Interviewer: The target is HxlR, an HTH-type transcriptional activator from Bacillus subtilis: MSRMDDKRFNCEKELTLAVIGGKWKMLILWHLGKEGTKRFNELKTLIPDITQKILVNQLRELEQDMIVHREVYPVVPPKVEYSLTPHGESLMPILEAMYEWGKGYMELIDIDKNVMKESL

The starting minibinder is: GEKEKRKEVKKLLKEAKKSEDNDRAVQYYPVLLYHLFKDLKGEKKKIKEVYDIYKKVKKRIPKEEKDQAEDMLIALEQLIEDQ

Predicted structure:
Amino acid sequence: MSRMDDKRFNCEKELTLAVIGGKWKMLILWHLGKEGTKRFNELKTLIPDITQKILVNQLRELEQDMIVHREVYPVVPPKVEYSLTPHGESLMPILEAMYEWGKGYMELIDIDKNVMKESL
Amino acid sequence: GEKEKRKEVKKLLKEAKKSEDNDRAVQYYPVLLYHLFKDLKGEKKKIKEVYDIYKKVKKRIPKEEKDQAEDMLIALEQLIEDQ
């Protein structure tokens, strides 16, 4: 059952924002898309300001939305990894465009680069 | 089908409980049960039982393996929330 079944949207862009919006999901998707498959603690390290509880919920929602894949390997000790699905990969050009627009906008308003948390 | 998966869940959970004190043998069951539970609804109680068994195992395994054990506990927690 989709997370979206109980929601109303004014347009398709609102649906897209429901999938990728918020403080954390685009950052999670960026790391998975740019750096590939990750374990939970690797993502936690890459996004140091996120709490474990929030990261758990973000990954669960992304999996429910078919954007992230969680793989549980039959080994001892168990290995659990997260990666983008093909649908998740299809979002990367959009995220790249948002990134490039943001860079241009930062230049336009002459904002101090220190407001960006680029050490992730 | 679903009936066979529920029967296998009961079998594996019983075996997991019998293996609870064997740190290596018991670790097979969360992974096997995870893949069965993923296809089932209404199994929240049984998933919690597996979670509790494995949480105890995490306390006893080598320090360098605890991150992987935590990853499995997180996966089980997410599965509980999906029920």

Designer: Every structure and outcome here comes from comparing computer predictions, not from measurement.

Interviewer: What happens with E to D at position 65, in the binder's fourth helix?

Designer: It comes out slightly behind in the prediction, so the starting sequence remains the working design. E65 rests against target P77, which the shorter aspartate hardly reaches. Binder Q68 gains backbone hydrogen bonds to that target loop, but binder K38 loses its salt bridge to target E63.

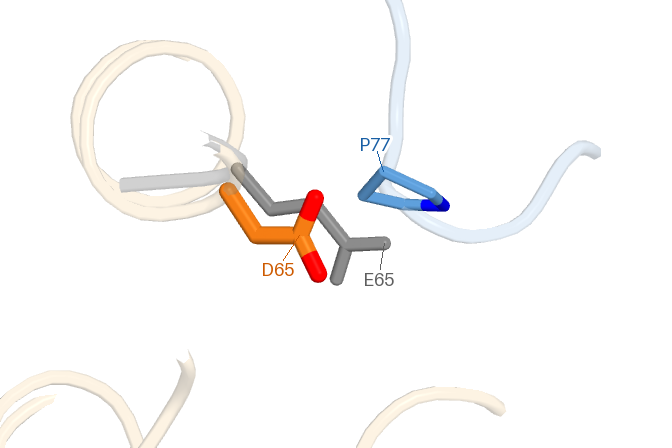
E to D at position 65 beside target P77, with the old side chain gray, the new one orange and the target blue. Each close-up shows one of several predicted models, with close polar atoms joined by dashes; the discussion ignores those that don't recur across predictions.

Interviewer: How about V to W at position 31 in helix 2, with A to E at 75 and Q to I at 78 in helix 4?

Designer: That is a large predicted loss, and the mutant is dropped. Originally, binder V31 sits against target V72, P74 and P78, binder A75 meets target V80, and binder Q78 hydrogen-bonds to target R70 and Y82. The mutant cannot be placed reliably on the target. Crowding or a buried charge could be responsible, but no single swap can be blamed.

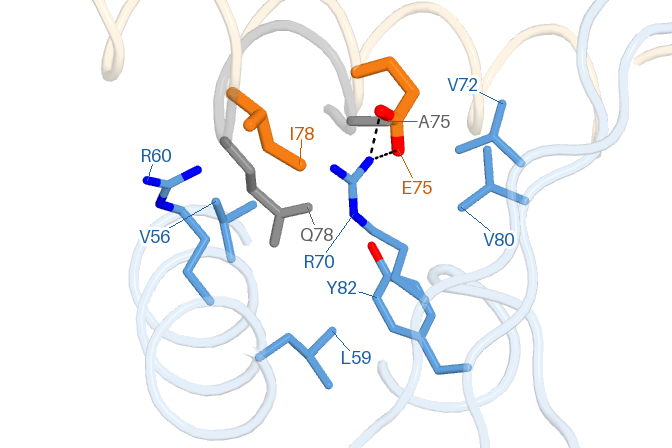
Q to I at position 78 and A to E at 75, near target R60, R70, V80 and Y82.

Interviewer: And Q to E at position 78 alone?

Designer: Predicted binding is essentially unchanged, so Q78 stays. Glutamate gives up the glutamine's hydrogen bonds to target R70, Y82 and the V56 backbone, and forms a salt bridge with target R60. Binder D82 loses its own bridge to that arginine, so the gains and losses may cancel.

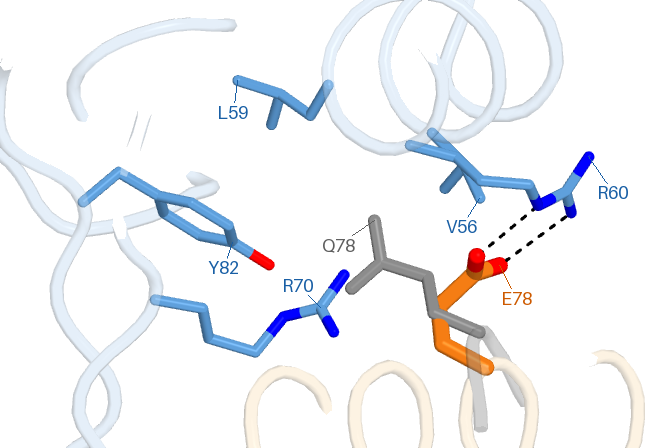
Q to E at position 78 among target V56, L59, R60, R70 and Y82.

Interviewer: What does P to A at position 30, in helix 2, do?

Designer: It brings a predicted gain, and A30 joins the working design. Neither residue has a lasting contact with the target. Proline lacks the backbone amide hydrogen that a helix uses, so alanine plausibly lets helix 2 sit more favorably. Binder Q27 now reaches target P77, while binder Y28 and E65 lose their contacts with that loop.

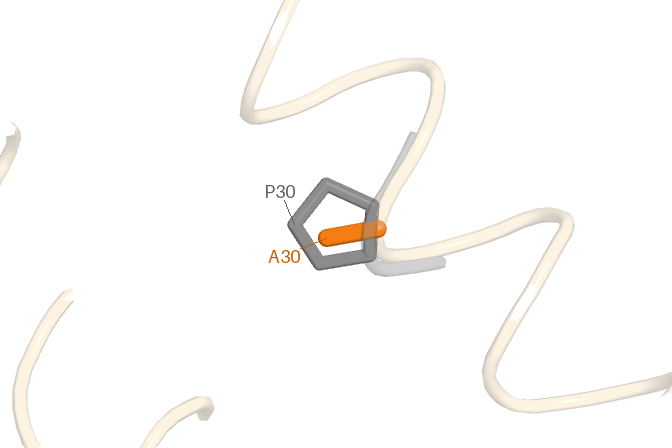
P to A at position 30, with no target residue close enough to draw.

Interviewer: With A30 in place, what about R to E at position 24, in the same helix?

Designer: Predicted binding is reduced, and R24 is retained. In the working design the arginine lies against target V76, whereas glutamate only grazes it. Since valine is uncharged, the useful feature may be arginine's long hydrocarbon stem.

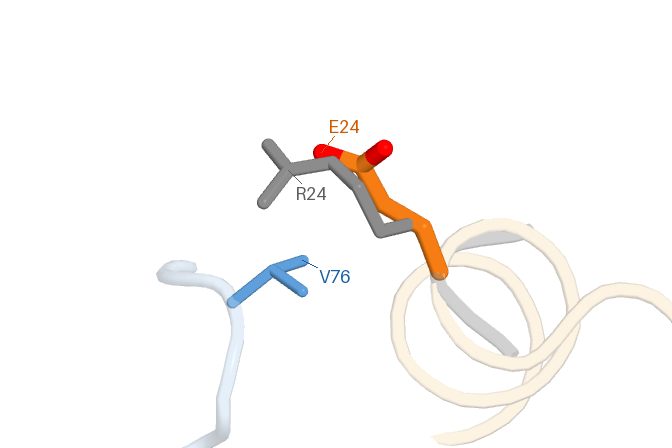
R to E at position 24 beside target V76.

Interviewer: How does E to K at position 77, in helix 4, fare?

Designer: It comes out about level in the prediction and is not kept. E77 just brushes target V56, and lysine finds no consistent partner. A position so marginal to the interface seems able to carry either charge.

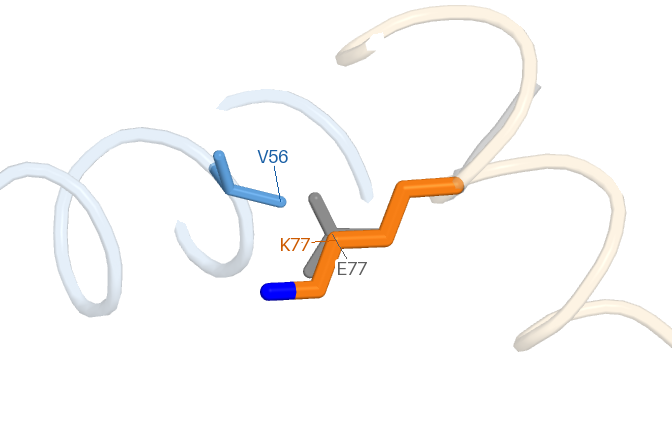
E to K at position 77 near target V56.

Interviewer: What about D to M at position 82, near the binder's C-terminus?

Designer: There is no clear change in predicted binding, so D82 remains. The aspartate makes a salt bridge with target R60 and a hydrogen bond to target Q64. Methionine instead leans on target R60 and E63, and that packing may roughly repay the lost polar bonds.

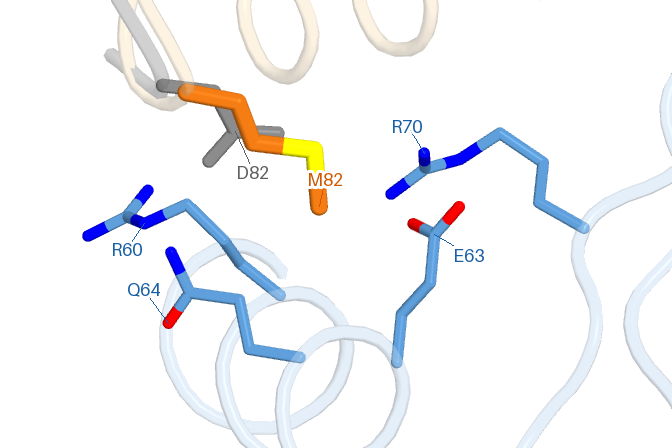
D to M at position 82 with target R60, E63, Q64 and R70.

Interviewer: And D to L at position 71, also in helix 4?

Designer: This mutant is expected to be a much weaker binder and is set aside. D71 forms a salt bridge with target R39 and touches target V80. With leucine, no dependable binding arrangement emerges. Leucine has a similar branched shape but no charge, which suggests that the pairing with the arginine helps anchor the helix.

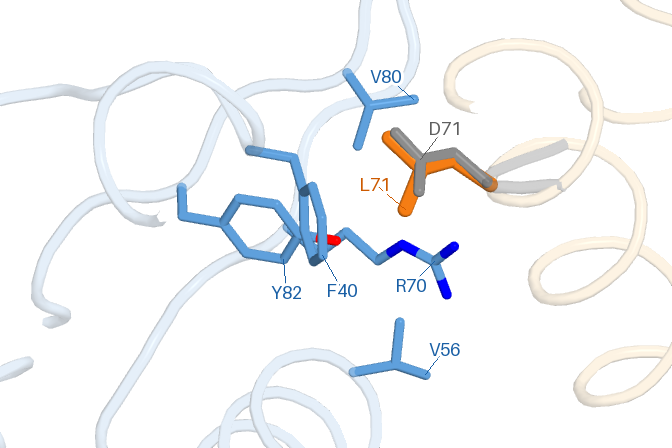
D to L at position 71, with the old binder laid onto the new pose near target F40, V56, R70, V80 and Y82.

Interviewer: Back in helix 2, what follows from Q to V at position 27?

Designer: Predicted binding falls sharply, so Q27 stays. Glutamine stretches along target V76, P77 and P78, while valine misses P77. Binder V31, Y54 and Q68 also lose contacts with those prolines. Valine is shorter and less suited to a helix, and it may unsettle the fit around the whole loop.

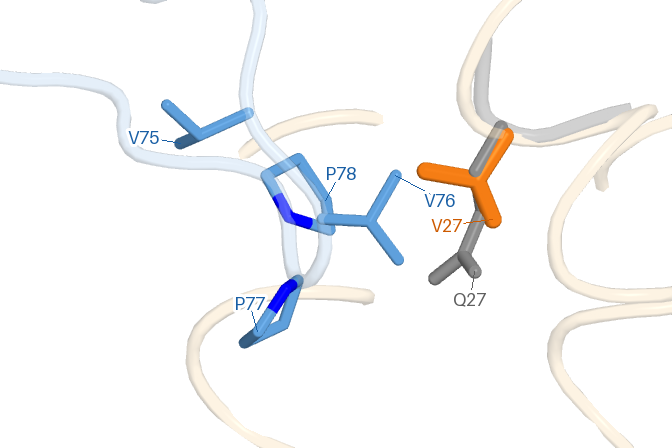
Q to V at position 27 alongside target V75, V76, P77 and P78.

Interviewer: What does D to H at position 82 give?

Designer: The prediction is about the same, and the swap is left out. Histidine holds no stable contact in place of the aspartate's bonds to target R60 and Q64. Together with the methionine mutant, this suggests those bonds add little, perhaps because water competes for them near the helix end.

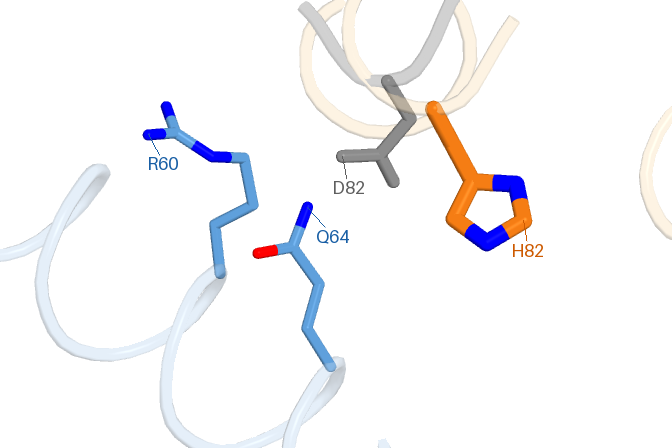
D to H at position 82 near target R60 and Q64.

Interviewer: How about I to W at position 74, in helix 4?

Designer: It comes out behind in the prediction, so I74 is kept. Isoleucine sits against target F40, and tryptophan preserves that contact while extending to target Q52 and V56. Binder D82 loses its packing against target R60, but the contacts do not really explain the result. Touching more of the target need not mean fitting it better.

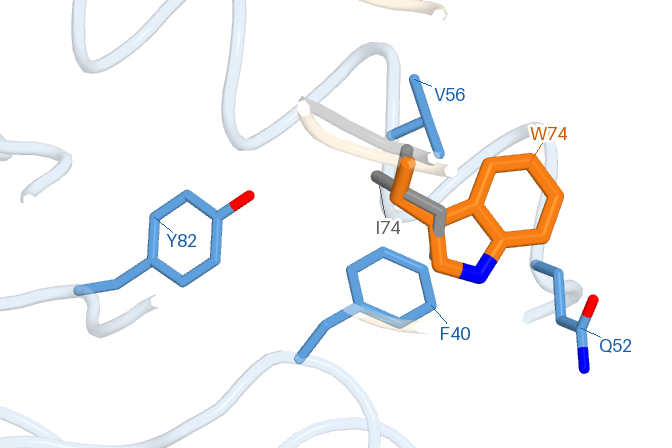
I to W at position 74 with target F40, Q52, V56 and Y82.

Interviewer: Suppose the mutant combines R to M at position 24, Y to M at 54 and Q to W at 68, across helices 2, 3 and 4?

Designer: The predicted loss is large, and none of these is carried forward. Binder R24, Y54 and Q68 meet target V76, P78 and P77, respectively. Both methionines largely let go, and binder Q27 slips off target V76 and P77. The tryptophan spreads over target R39, P77, P78 and K79. A disturbed hold on the loop is a likely cause, though the swaps' shares cannot be separated.

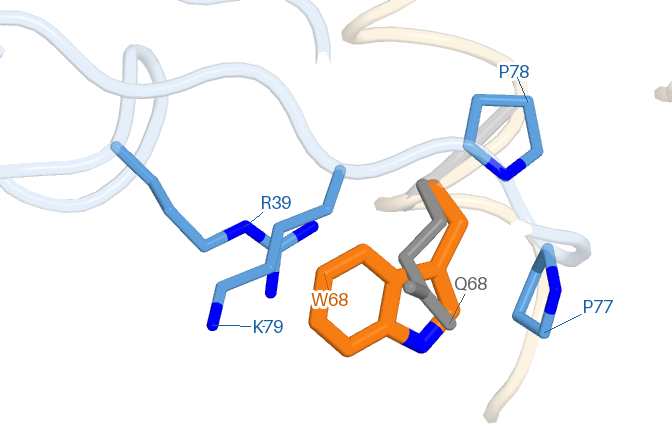
Q to W at position 68 against target R39, P77, P78 and K79.

Interviewer: What about E to D at position 2, I to A at 47 and Q to M at 78, in helices 1, 3 and 4?

Designer: Predicted binding is improved, and all three enter the working design. Positions 2 and 47 have no persistent target contact before or after. At 78, the hydrogen bonds to target R70 and Y82 disappear, but methionine stays against target R60 and R70 and also reaches F40, V56 and L59. A flexible, nonpolar chain should suit that largely hydrophobic pocket. It is the likeliest contributor, although this mutant does not isolate it.

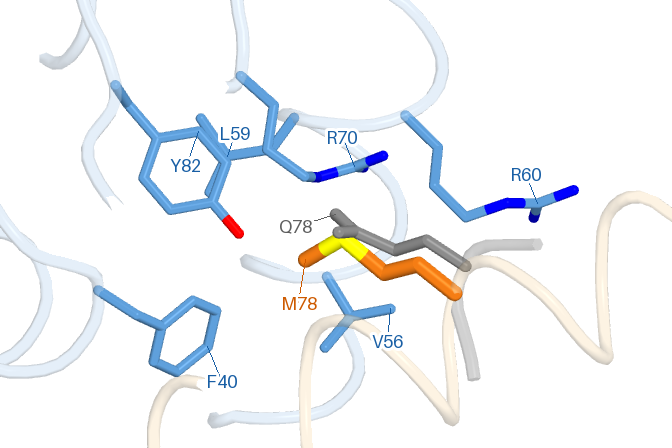
Q to M at position 78 among target F40, V56, L59, R60, R70 and Y82.

Interviewer: And A to I at position 16, in helix 1?

Designer: This one is expected to be a stronger binder, so I16 is adopted. Neither side chain engages the target. At target R39, a hydrogen bond from the backbone of binder D67 appears and packing by binder D71 is lost, which offers no clear explanation. Isoleucine might fill out the binder's own core, but that is an inference.

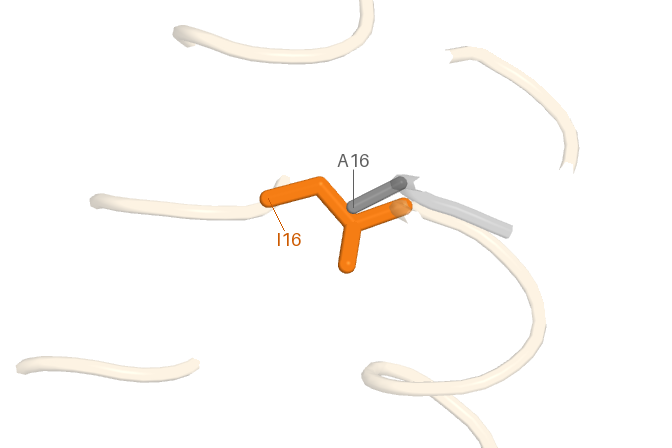
A to I at position 16, with no target residue near enough to show.

Interviewer: What happens with A to Y at position 75?

Designer: It falls far behind in the prediction, and A75 stays. The alanine's methyl group fits against target V80, and with tyrosine the binder has no trustworthy placement. There is probably no room for a ring. The earlier mutant containing glutamate here is consistent with that, although it carried other swaps.

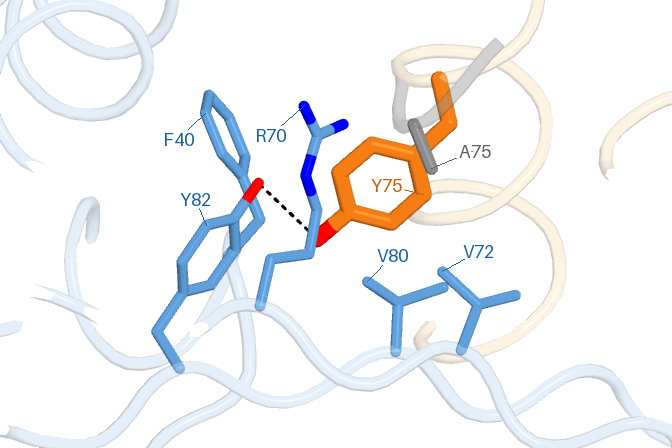
A to Y at position 75 near target F40, R70, V72, V80 and Y82.

Interviewer: How does K to H at position 38, in helix 2, compare?

Designer: Predicted binding holds about steady, and the working design keeps K38. Lysine forms a salt bridge with target E63 but also lies near the positive charge of target R70. Histidine, which is mostly neutral, hydrogen-bonds to the same glutamate. It may be giving up attraction and repulsion in similar measure.

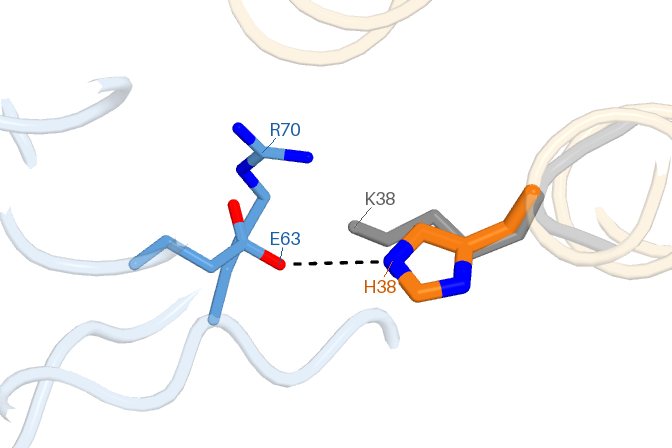
K to H at position 38 with target E63 and R70.

Interviewer: What about M to E at position 78?

Designer: Predicted binding is greatly reduced, so M78 remains. Glutamate gains a salt bridge with target R60 but loses the methionine's contacts with target F40, L59 and Y82. Binder Y34 also loses its hydrogen bond to target R70. Glutamate was level with glutamine earlier, so this supports the inference that the pocket prefers methionine to either polar residue.

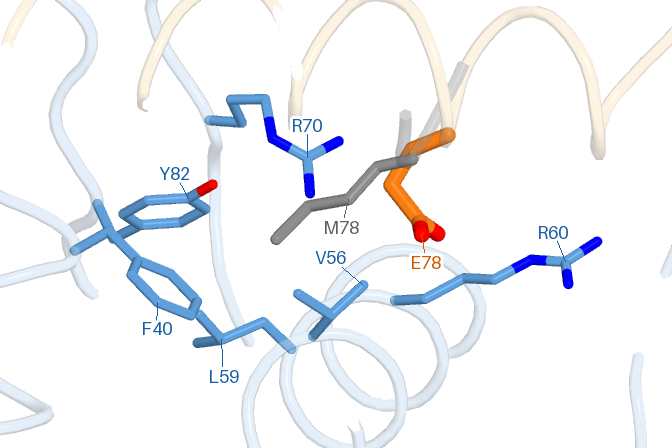
M to E at position 78 surrounded by target F40, V56, L59, R60, R70 and Y82.

Interviewer: And Y to F at position 34, in helix 2?

Designer: The result is a predicted loss, and tyrosine stays. Phenylalanine still contacts target V72 and lies against target R70, but it lacks the hydroxyl that hydrogen-bonds to that arginine. The bridge from binder K38 to target E63 goes too. The hydroxyl appears to supply something the ring alone cannot.

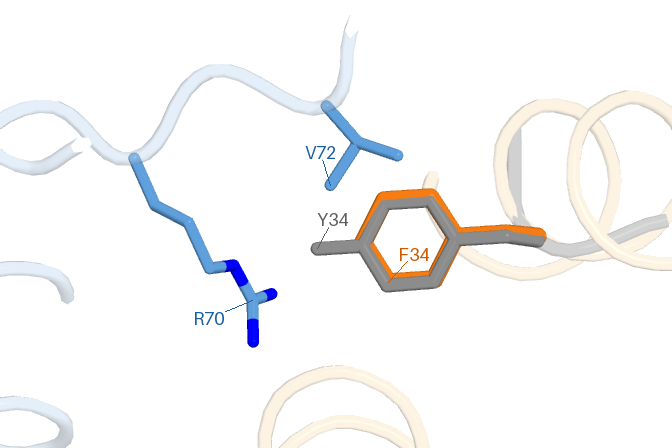
Y to F at position 34 beside target R70 and V72.

Interviewer: What does Y to V at position 54, in helix 3, do?

Designer: That mutant is expected to bind more weakly and is not adopted. Tyrosine reaches target P78, while valine falls short, and binder Q27 loses touch with target V76 and P77. Aromatic rings often stack well on proline, so Y54 may help seat the loop. Methionine also lost this contact in the earlier combined mutant.

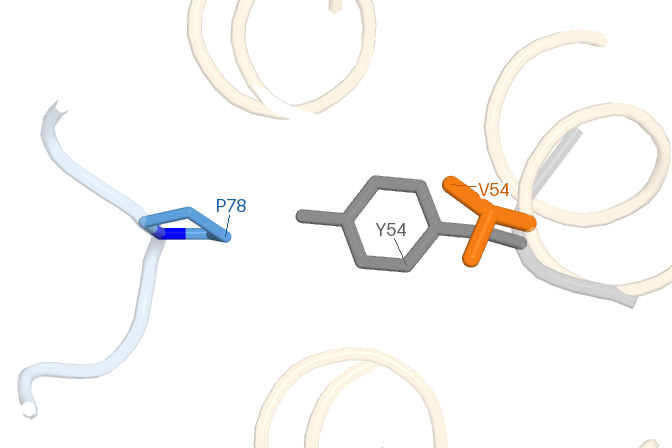
Y to V at position 54 near target P78.

Interviewer: Which design is best overall?

Designer: It is the one carrying E to D at position 2, A to I at 16, P to A at 30, I to A at 47 and Q to M at 78. It comes out far ahead of the start in the prediction, and its interface is modelled with confidence.

Its sequence is: GDKEKRKEVKKLLKEIKKSEDNDRAVQYYAVLLYHLFKDLKGEKKKAKEVYDIYKKVKKRIPKEEKDQAEDMLIALEMLIEDQ

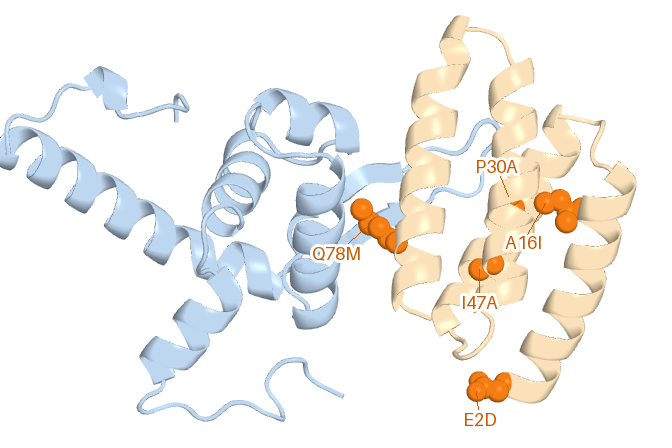
The whole final complex, with the target pale blue, the binder pale orange and the side chains that differ from the start as orange spheres.

Interviewer: So what does this target want from a binder?

Designer: The predictions favor an interface carried mainly by helices 2 and 4. On helix 4, they favor a flexible hydrophobic residue at 78, here methionine, in the pocket lined by target F40, V56, L59 and Y82. They also favor a small side chain at 75 against target V80, an acid at 71 for target R39, and a medium-sized hydrophobic residue at 74 against target F40.

The target loop from V76 to P78 is best held by side chains with reach: the binder's R24, Q27 and, from helix 3, aromatic Y54. Binder Y34 offers both a ring to target V72 and a hydroxyl to target R70. Binder V31, H35 and M72 also gather around target V72, though none is swapped alone. Away from direct contact, alanine is preferred over proline at 30 and isoleucine over alanine at 16, possibly because they support the fold.

Binder positions 38, 77 and 82 tolerate the swaps tried. The predictions argue against bulky rings at 74 or 75, removing the charge at 71 or the hydroxyl at 34, shortening the side chains around the target loop, and trading hydrophobic packing at 78 for a salt bridge.